# Designing a minibinder against a phage tail assembly protein

The target is a phage tail assembly protein from Bacillaceae.

Target sequence: MIEVKLTKPIEIDGKKIEVIKLDLEGLTGADILEVERELRANRTQFNILSQETQLAIAARASGIIADELQKLHWSDFLDVTAQVQLFLLGMESEEQETSEKQQ

Starting binder sequence: EEEEEEEEAIEKIIKYLNLLQKLLNKLQSAMSDPDADIELLQMFLASIIRVEMQIIYKFERLPPGESEEPAAKFFRLQDEYPEIEERVAEKESQ

This is the structural model for those sequences.
């Protein structure tokens, strides 16, 4: 579970949200196929570099619909999409490897 | 307590610097392919810009002098960006 602490909390359905919880490890192939279907419906293509793809994945991983996620402060929004991008590129632990080469 | 918050912020900056480096490396590889799709190159650039915006934003919120090595790495990566952007623009006009 990846957690993104918001610098500017938002309100969804009368509830204050201060942290976005992304269960990226829990996503299934069905989730990915649904993301691809949603992107095609919006006339875009699945692409791990695109924010639209990253947002759609974040929505499924958080249970928060994409329209509500778009209400985030720009820096919080980009933290969310960056965490998805890091996960898709397999980089969640790579920073440790680059620092430990010399010991 | 503040020391722990600074360490978490620096750790996130390092993670984003590694992402930036990987995106730059992938863009360089893509530009070496004569058949590379220009839209793909433009998407790499857009992703790089977004990551740079995050790194700058987070650096501005740290105390001065607390992140000398990450700052040096960021500065080196920024020097690569104008040349890469120019090369993408050249491919767009072909």
């Amino acid at each position: 579970m990846i957690e993104v602490k918001l610098t500017k909390p938002i309100e969804i359905d009368g509830k204050k949200i201060e942290v976005i919880k992304l269960d990226l490890e829990g996503l299934t192939g069905a989730d990915i196929l649904e993301v691809e279907r949603e992107l095609r419906a919006n006339r875009t293509q699945f692409n791990i570099l695109s924010q639209e793809t990253q947002l759609a994945i974040a929505a499924r991983a958080s249970g928060i619909i994409a329209d509500e996620l778009q209400k985030l402060h720009w820096s919080d929004f980009l933290d969310v999409t960056a965490q998805v991008q890091l996960f898709l590129l397999g980089m969640e632990s790579e920073e440790q490897e680059t620092s430990e080469k010399q010991q | 307590e503040e020391e722990e918050e600074e360490e978490e912020a620096i750790e996130k900056i390092i993670k984003y610097l590694n992402l930036l480096q990987k995106l730059l490396n992938k863009l360089q590889s893509a530009m070496s392919d004569p058949d590379a799709d220009i839209e793909l190159l433009q998407m790499f650039l857009a992703s790089i810009i977004r990551v740079e915006m995050q790194i700058i934003y987070k650096f501005e919120r740290l105390p001065p002098g607390e992140s000398e090595e990450p700052a040096a790495k960021f500065f080196r990566l920024q020097d690569e960006y104008p040349e890469i952007e120019e090369r993408v623009a050249e491919k767009e006009s072909q």

Every structure and every verdict on binding below comes from a computer model's own judgement of the interface; nothing has been measured in a laboratory.

## 1. L23N

Is L23N, a replacement on the binder's helix 1, an upgrade?

No, it is predicted to be a large downgrade, and the starting design remains the best design so far. L23 makes only marginal contact with the target's L49 and Q85. With N23 the model finds no placement it trusts, so there are no new contacts to read. A likely reason is that a polar amide gives up the greasy character that leucine offers beside L49.

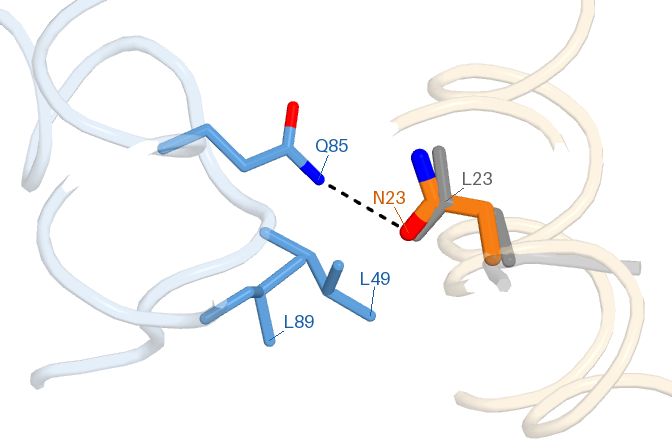
Close-up of L23N, with the old side chain in gray, the new one in orange and the target's L49, Q85 and L89 in blue. These views use one predicted model apiece and draw its polar contacts as dashes; a bond that most other predictions lack is treated as absent in the text.

## 2. K12Y, L23K and M53K

Do K12Y and L23K on helix 1, together with M53K on helix 2, undermine what the best design so far already does well against the target?

Yes, the model expects them to undermine it badly, and none is kept. Before the step, K12 lies at the edge of the target's D79, L23 brushes L49 and Q85, and M53 rests against W74. Afterwards the complex has no dependable pose. The loss may come partly from placing charge where L23 and M53 were apolar, but the three replacements can't be separated.

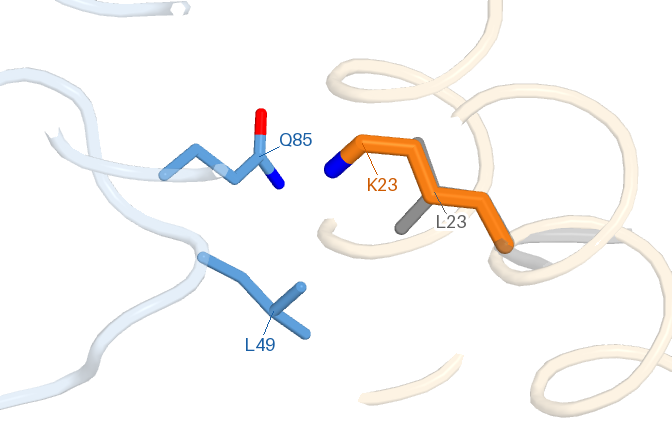
Close-up of L23K, laid onto the earlier design's pose, with the target's L49 and Q85.

## 3. K12F

What happens to affinity for the target when K12F is introduced into helix 1 of the binder?

Predicted affinity falls a long way, and K12 stays. This lysine has only a slight contact with the target's D79, yet replacing it alone is enough to leave the model without a reliable pose. Lysine is positive and D79 negative; phenylalanine carries no charge, which plausibly explains the drop.

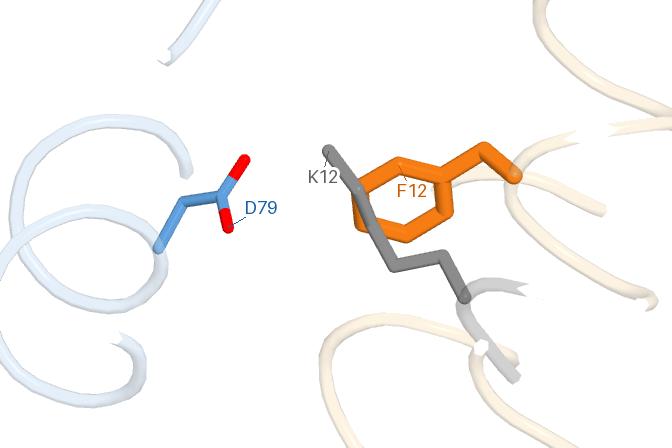
Close-up of K12F, with the target's D79.

## 4. M43F

If we introduced M43F on helix 2, should we expect the binder to improve?

No, a plain decline is predicted, and M43 is retained. The methionine nestles against the target's N47, L49 and S50. F43 yields no pose firm enough to show what replaces those contacts. Perhaps the rigid aromatic ring is harder to accommodate here than a flexible methionine.

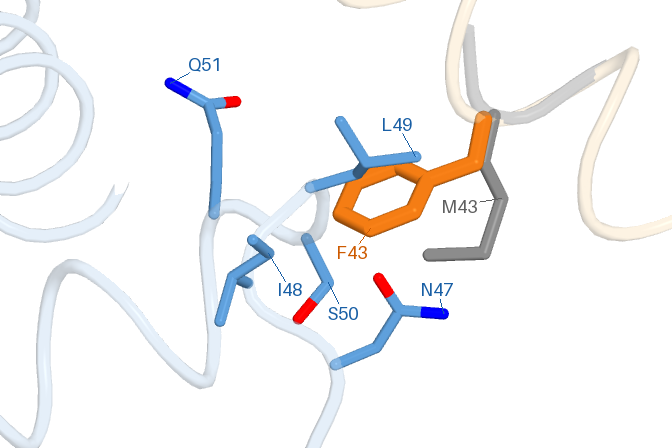
Close-up of M43F, laid onto the earlier design's pose, with the target's N47, I48, L49, S50 and Q51.

## 5. K12Q, Y16F and L40Q

Are K12Q and Y16F on helix 1, with L40Q on helix 2, an upgrade?

No, they are a predicted downgrade, and all three are dropped. Y16 hydrogen-bonds to the target's D79 and Q83 and lies against A82 and L86. K12 sits lightly by D79, and L40 by L49. The new version has no trustworthy pose. Y16F removes the hydroxyl and K12Q the positive charge, so weaker polar contact near D79 is a reasonable suspicion, though the step can't say which replacement matters most.

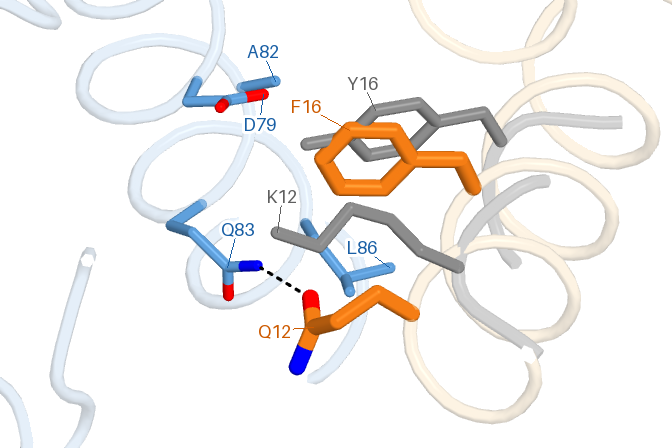
Close-up of Y16F and K12Q, with the target's D79, A82, Q83 and L86.

## 6. Y57R

Does Y57R on helix 2 undermine what the best design so far already does well against the target?

Yes, the model predicts that it does, and Y57 stays. The tyrosine lies against the target's W74 and S75, while R57 leaves the complex without a convincing pose. Arginine lacks the aromatic ring that tyrosine presents to W74, which may be the cost.

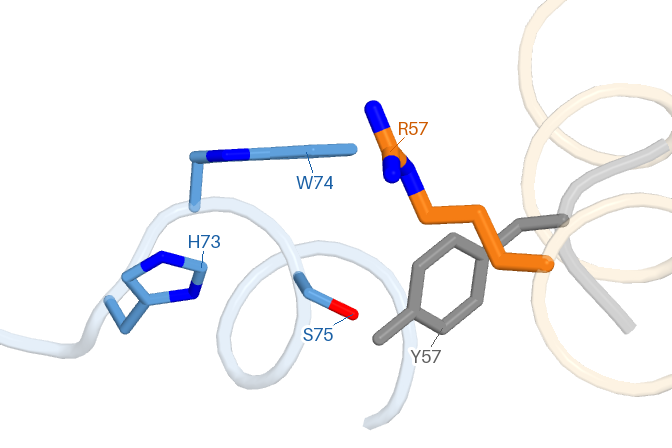
Close-up of Y57R, with the target's H73, W74 and S75.

## 7. L19V

What happens to affinity for the target when L19V is introduced into helix 1 of the binder?

Predicted affinity holds steady, and L19 is kept. L19 touches the target's Q85, L86 and M91; the shorter V19 keeps only L86. The whole pose shifts, however. K15 gains a salt bridge with the target's E95, and L23 and K26 reach M91, while Y16 loses A82 and M43 loses N47 and S50. These gains and losses may roughly cancel.

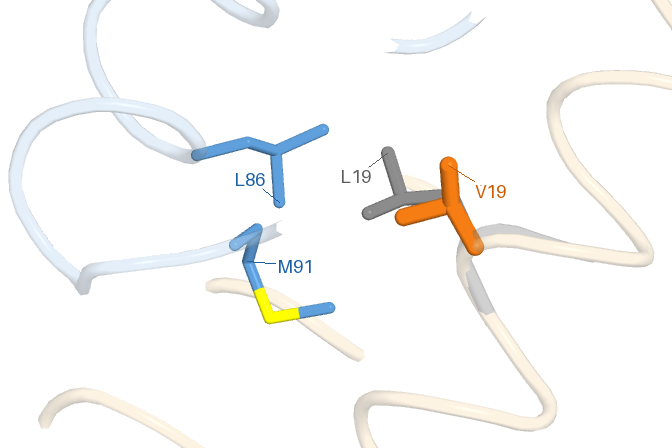
Close-up of L19V, with the old binder laid onto the new pose and the target's L86 and M91.

## 8. Q54L

If we introduced Q54L on helix 2, should we expect the binder to improve?

Yes, improvement is predicted, and L54 is carried forward. Q54 hydrogen-bonds to the target's S75, through both its side chain and its backbone, and to D79, while also touching L78. L54 gives up all those hydrogen bonds and rests on L78 and D79. The likely gain is a better apolar match to L78, which would have to outweigh the lost polar contacts.

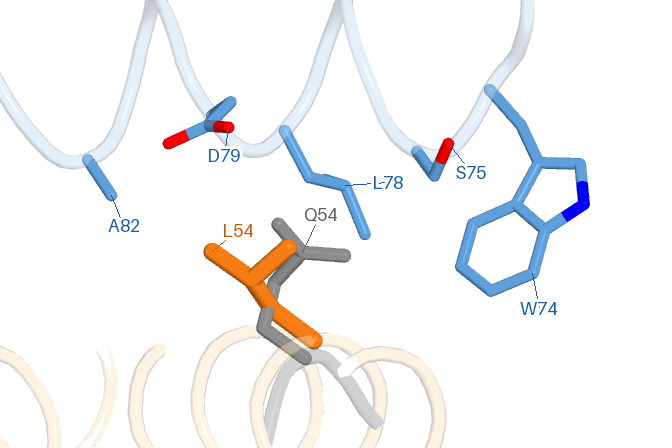
Close-up of Q54L, with the target's W74, S75, L78, D79 and A82.

## 9. K22Y, L54Y and Y57H

Are K22Y on helix 1 and L54Y and Y57H on helix 2 an upgrade?

No, they are a predicted downgrade, and none is kept. Y22 still touches the target's M91 and adds L89, but loses K22's hydrogen bond to the L89 backbone. Y54 hydrogen-bonds to D79 but gives up L78. H57 keeps W74 and S75 but loses H73, and K58's salt bridge with D79 disappears. Fewer apolar and charged contacts may explain the fall, with no single replacement to blame.

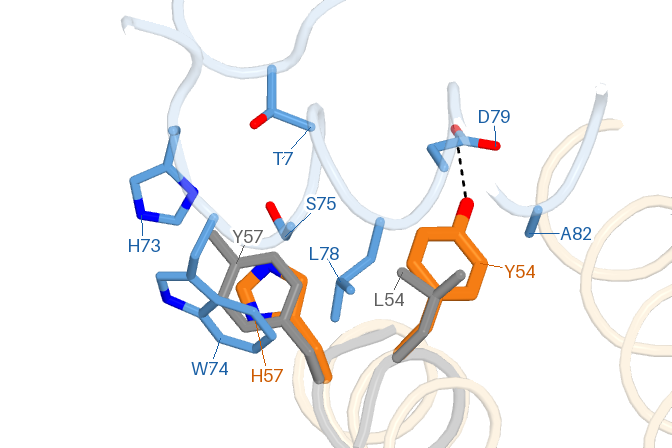
Close-up of Y57H and L54Y, with the target's T7, H73, W74, S75, L78, D79 and A82.

## 10. N18D, L19A and L23D

Do N18D, L19A and L23D, all on helix 1, undermine what the best design so far already does well against the target?

Yes, severely, according to the model, and all three are rejected. L19 rests on the target's Q85 and L86, N18 grazes M91, and L23 grazes L49, Q85 and L89. The changed binder has no pose worth trusting. Two new negative charges and a much smaller side chain at position 19 probably weaken an apolar patch, but their shares are unknown.

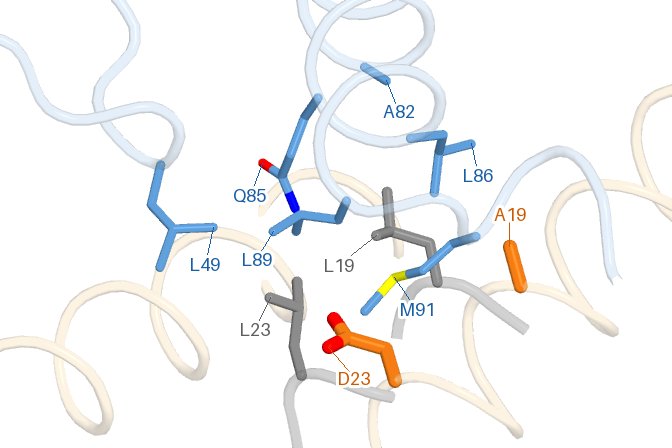
Close-up of L19A and L23D, with the target's L49, A82, Q85, L86, L89 and M91.

## 11. N18V, M31L and M43D

What happens to affinity for the target when N18V and M31L on helix 1 and M43D on helix 2 are introduced into the binder?

Predicted affinity rises, and all three carry forward. D43 gains a hydrogen bond to the target's N47 and keeps L49, though it loses S50. V18 has no steady contact here, and position 31 has none before or after. Elsewhere, K12 loses its contact with D79, and K22 its hydrogen bond to the L89 backbone. A polar partner for N47 may help, but the step doesn't isolate M43D.

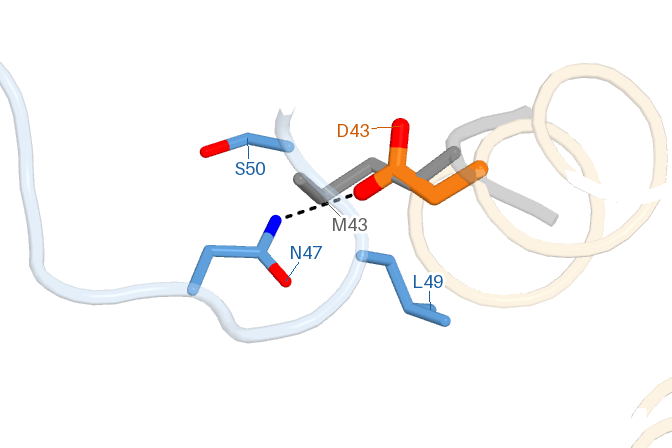
Close-up of M43D, with the target's N47, L49 and S50.

## 12. K15R, L19F and R50E

If we introduced K15R and L19F on helix 1 and R50E on helix 2, should we expect the binder to improve?

No, a steep decline is predicted, and all three are discarded. R15 hovers near the target's Q83 and L86, much as K15 does near L86. F19 touches A82, Q85, L86 and L89 but loses M91. E50 keeps Q51 while losing L78 and the hydrogen bond to the L49 backbone. That last loss, with its reversal of charge, is one plausible cause among the three.

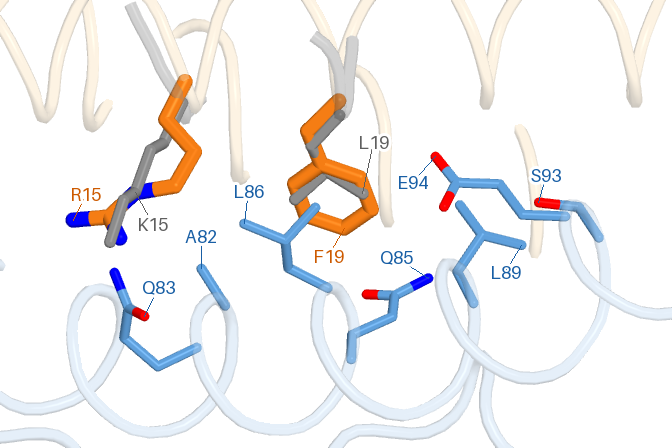
Close-up of L19F and K15R, with the target's A82, Q83, Q85, L86, L89, S93 and E94.

## 13. P70E

Is P70E, on the binder's helix 3, an upgrade?

No, it is more of a sidegrade by prediction, and P70 stays. Neither the proline nor the glutamate has a steady contact with the target. A change so far from the interface can easily leave predicted binding much as it was.

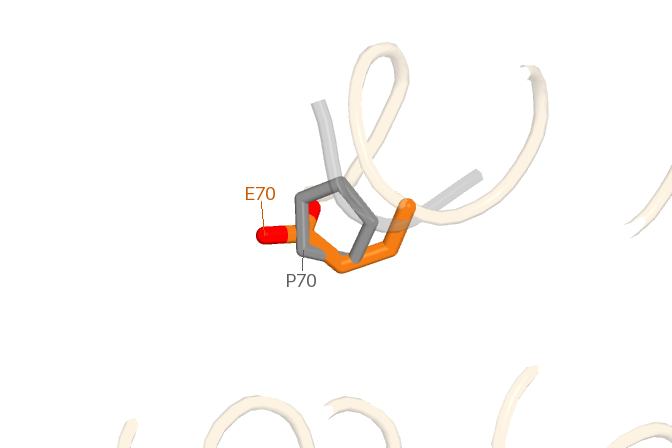
Close-up of P70E, with no target residue close enough to be drawn.

## 14. E1S

Does E1S, in the loop at the start of the binder, undermine what the best design so far already does well against the target?

No, it is predicted to build on it, and S1 is carried forward. The replacement swaps a negative side chain for a small neutral one, but neither touches the target steadily. The contacts therefore don't explain the gain.

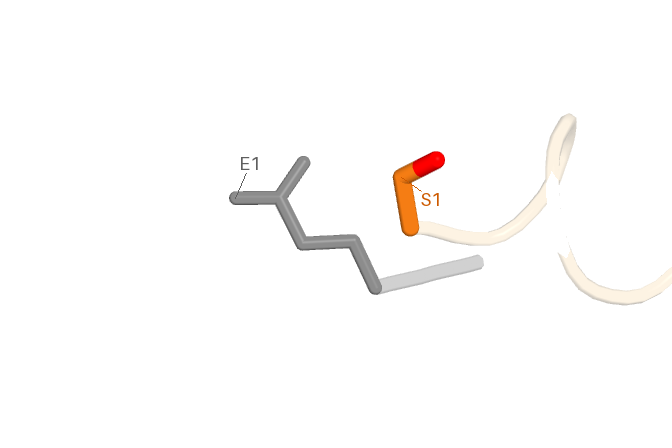
Close-up of E1S, with no target residue close enough to be drawn.

## 15. K26M, E39S and R76A

What happens to affinity for the target when K26M on helix 1, E39S on helix 2 and R76A on helix 3 are introduced into the binder?

Predicted affinity rises, and all three are kept. K26 forms a salt bridge with the target's E92; M26 gives that up and lies against L89 instead. L19 also regains M91. Positions 39 and 76 have no steady contact before or after. Added apolar contact may be worth more than the salt bridge here, though the replacements were not tried separately.

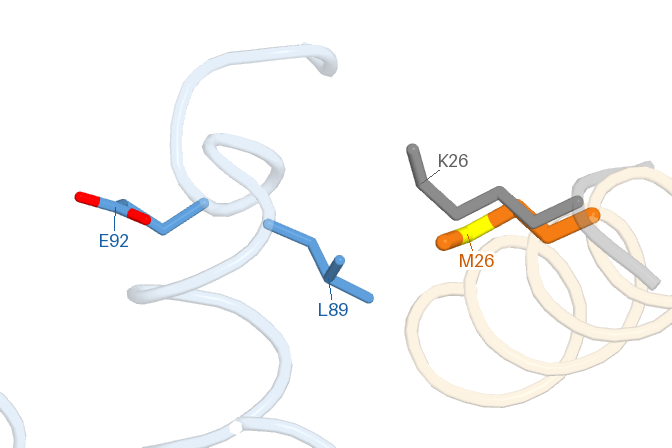
Close-up of K26M, with the target's L89 and E92.

## 16. S47W, R50F and Y57I

If we introduced S47W, R50F and Y57I, all on helix 2, should we expect the binder to improve?

No, a large decline is predicted, and none is kept. W47 trades S47's hydrogen bond to the target's Q85 for one to the L49 backbone and touches six residues, Q85 among them. F50 keeps L78 but loses Q51 and its own bond to the L49 backbone. I57 keeps only W74, and K12's salt bridge with D79 vanishes. The extra bulk evidently doesn't make up for the losses, perhaps because several are polar or charged.

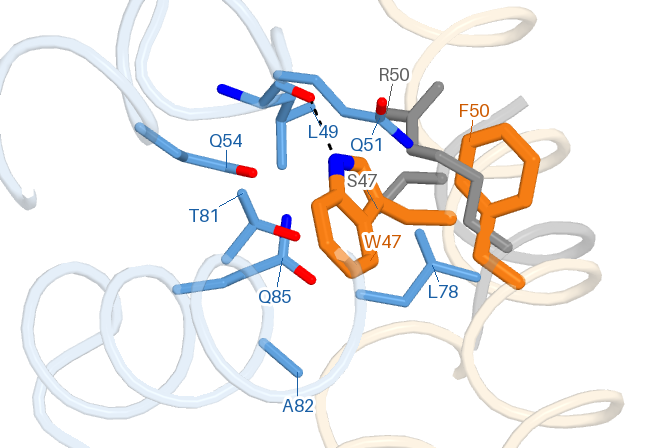
Close-up of S47W and R50F, with the target's L49, Q51, Q54, L78, T81, A82 and Q85.

## 17. E68P, F75K and E83V

Are E68P, F75K and E83V, all on helix 3, an upgrade?

No, they are another predicted sidegrade, and the best design so far is unchanged. None of these positions contacts the target steadily, before or after. That fits a flat result, although it can't show whether small effects cancel.

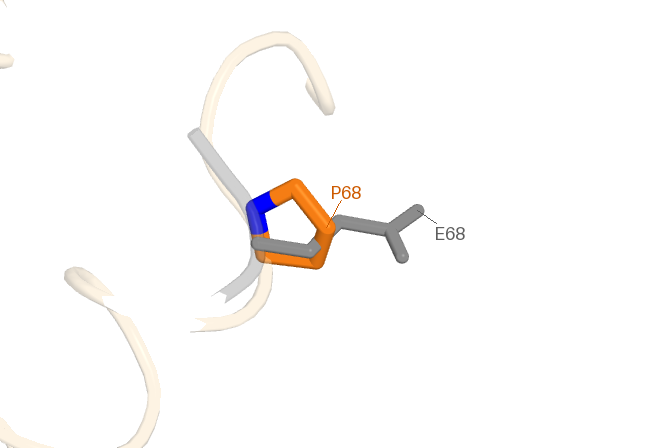
Close-up of E68P, with no target residue close enough to be drawn.

## 18. Y16A, F44L and E86A

Do Y16A on helix 1, F44L on helix 2 and E86A on helix 3 undermine what the best design so far already does well against the target?

Yes, the model predicts a plain loss, and all three are dropped. Y16 hydrogen-bonds to the target's D79 and Q83 and touches A82 and L86; A16 has no steady contact. L44 still meets L49, as F44 does, and position 86 touches nothing. K12 also swaps its salt bridge with D79 for a hydrogen bond to the E3 backbone. Losing the tyrosine's contacts is the likeliest cause, but not an isolated one.

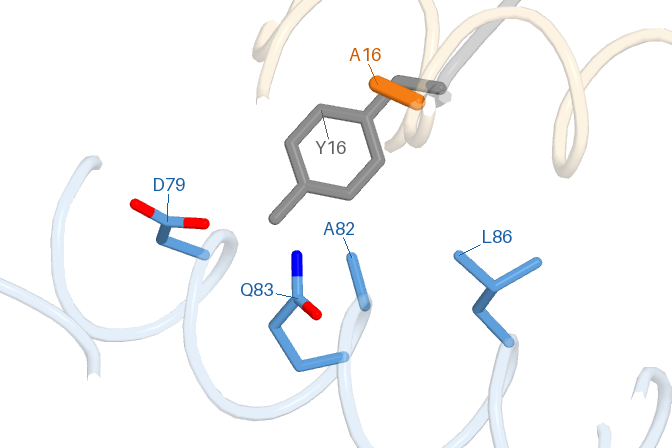
Close-up of Y16A, with the target's D79, A82, Q83 and L86.

## What is the final design?

It is the version reached at step 15, carrying E1S, N18V, K26M, M31L, E39S, M43D, Q54L and R76A. It is predicted to bind far better than the starting design.

Final binder sequence: SEEEEEEEAIEKIIKYLVLLQKLLNMLQSALSDPDADISLLQDFLASIIRVEMLIIYKFERLPPGESEEPAAKFFALQDEYPEIEERVAEKESQ

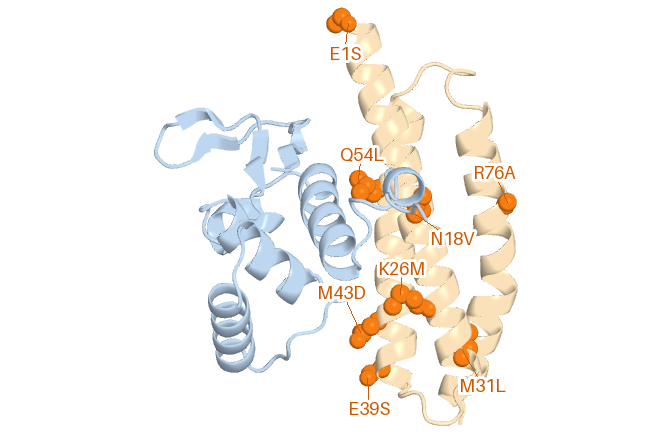
The whole final complex, with the target in pale blue, the binder in pale orange and the side chains that differ from the start as orange spheres.

## What does this target want from a binder?

The predictions favor two helices that carry the interface. On helix 1, they favor a positive K12 beside the target's D79 and a tyrosine at 16 for D79, Q83, A82 and L86. An apolar residue suits position 19, where valine roughly matches leucine; phenylalanine and alanine appear only in losing combinations. L23 is best left apolar, and M26 looks useful against L89, though it arrived with other changes.

On helix 2, leucine at 54 is the best supported replacement, because it was tested alone. Y57 suits W74, and R50 suits the L49 backbone, Q51 and L78. D43 looks promising beside N47, whereas phenylalanine there is predicted to hurt.

What to avoid, on these predictions, is charge or added polarity at position 23, loss of the positive charge at 12, and trading Y57's ring for arginine. More contacts don't guarantee a better prediction, and some gains, such as E1S, remain unexplained by contacts.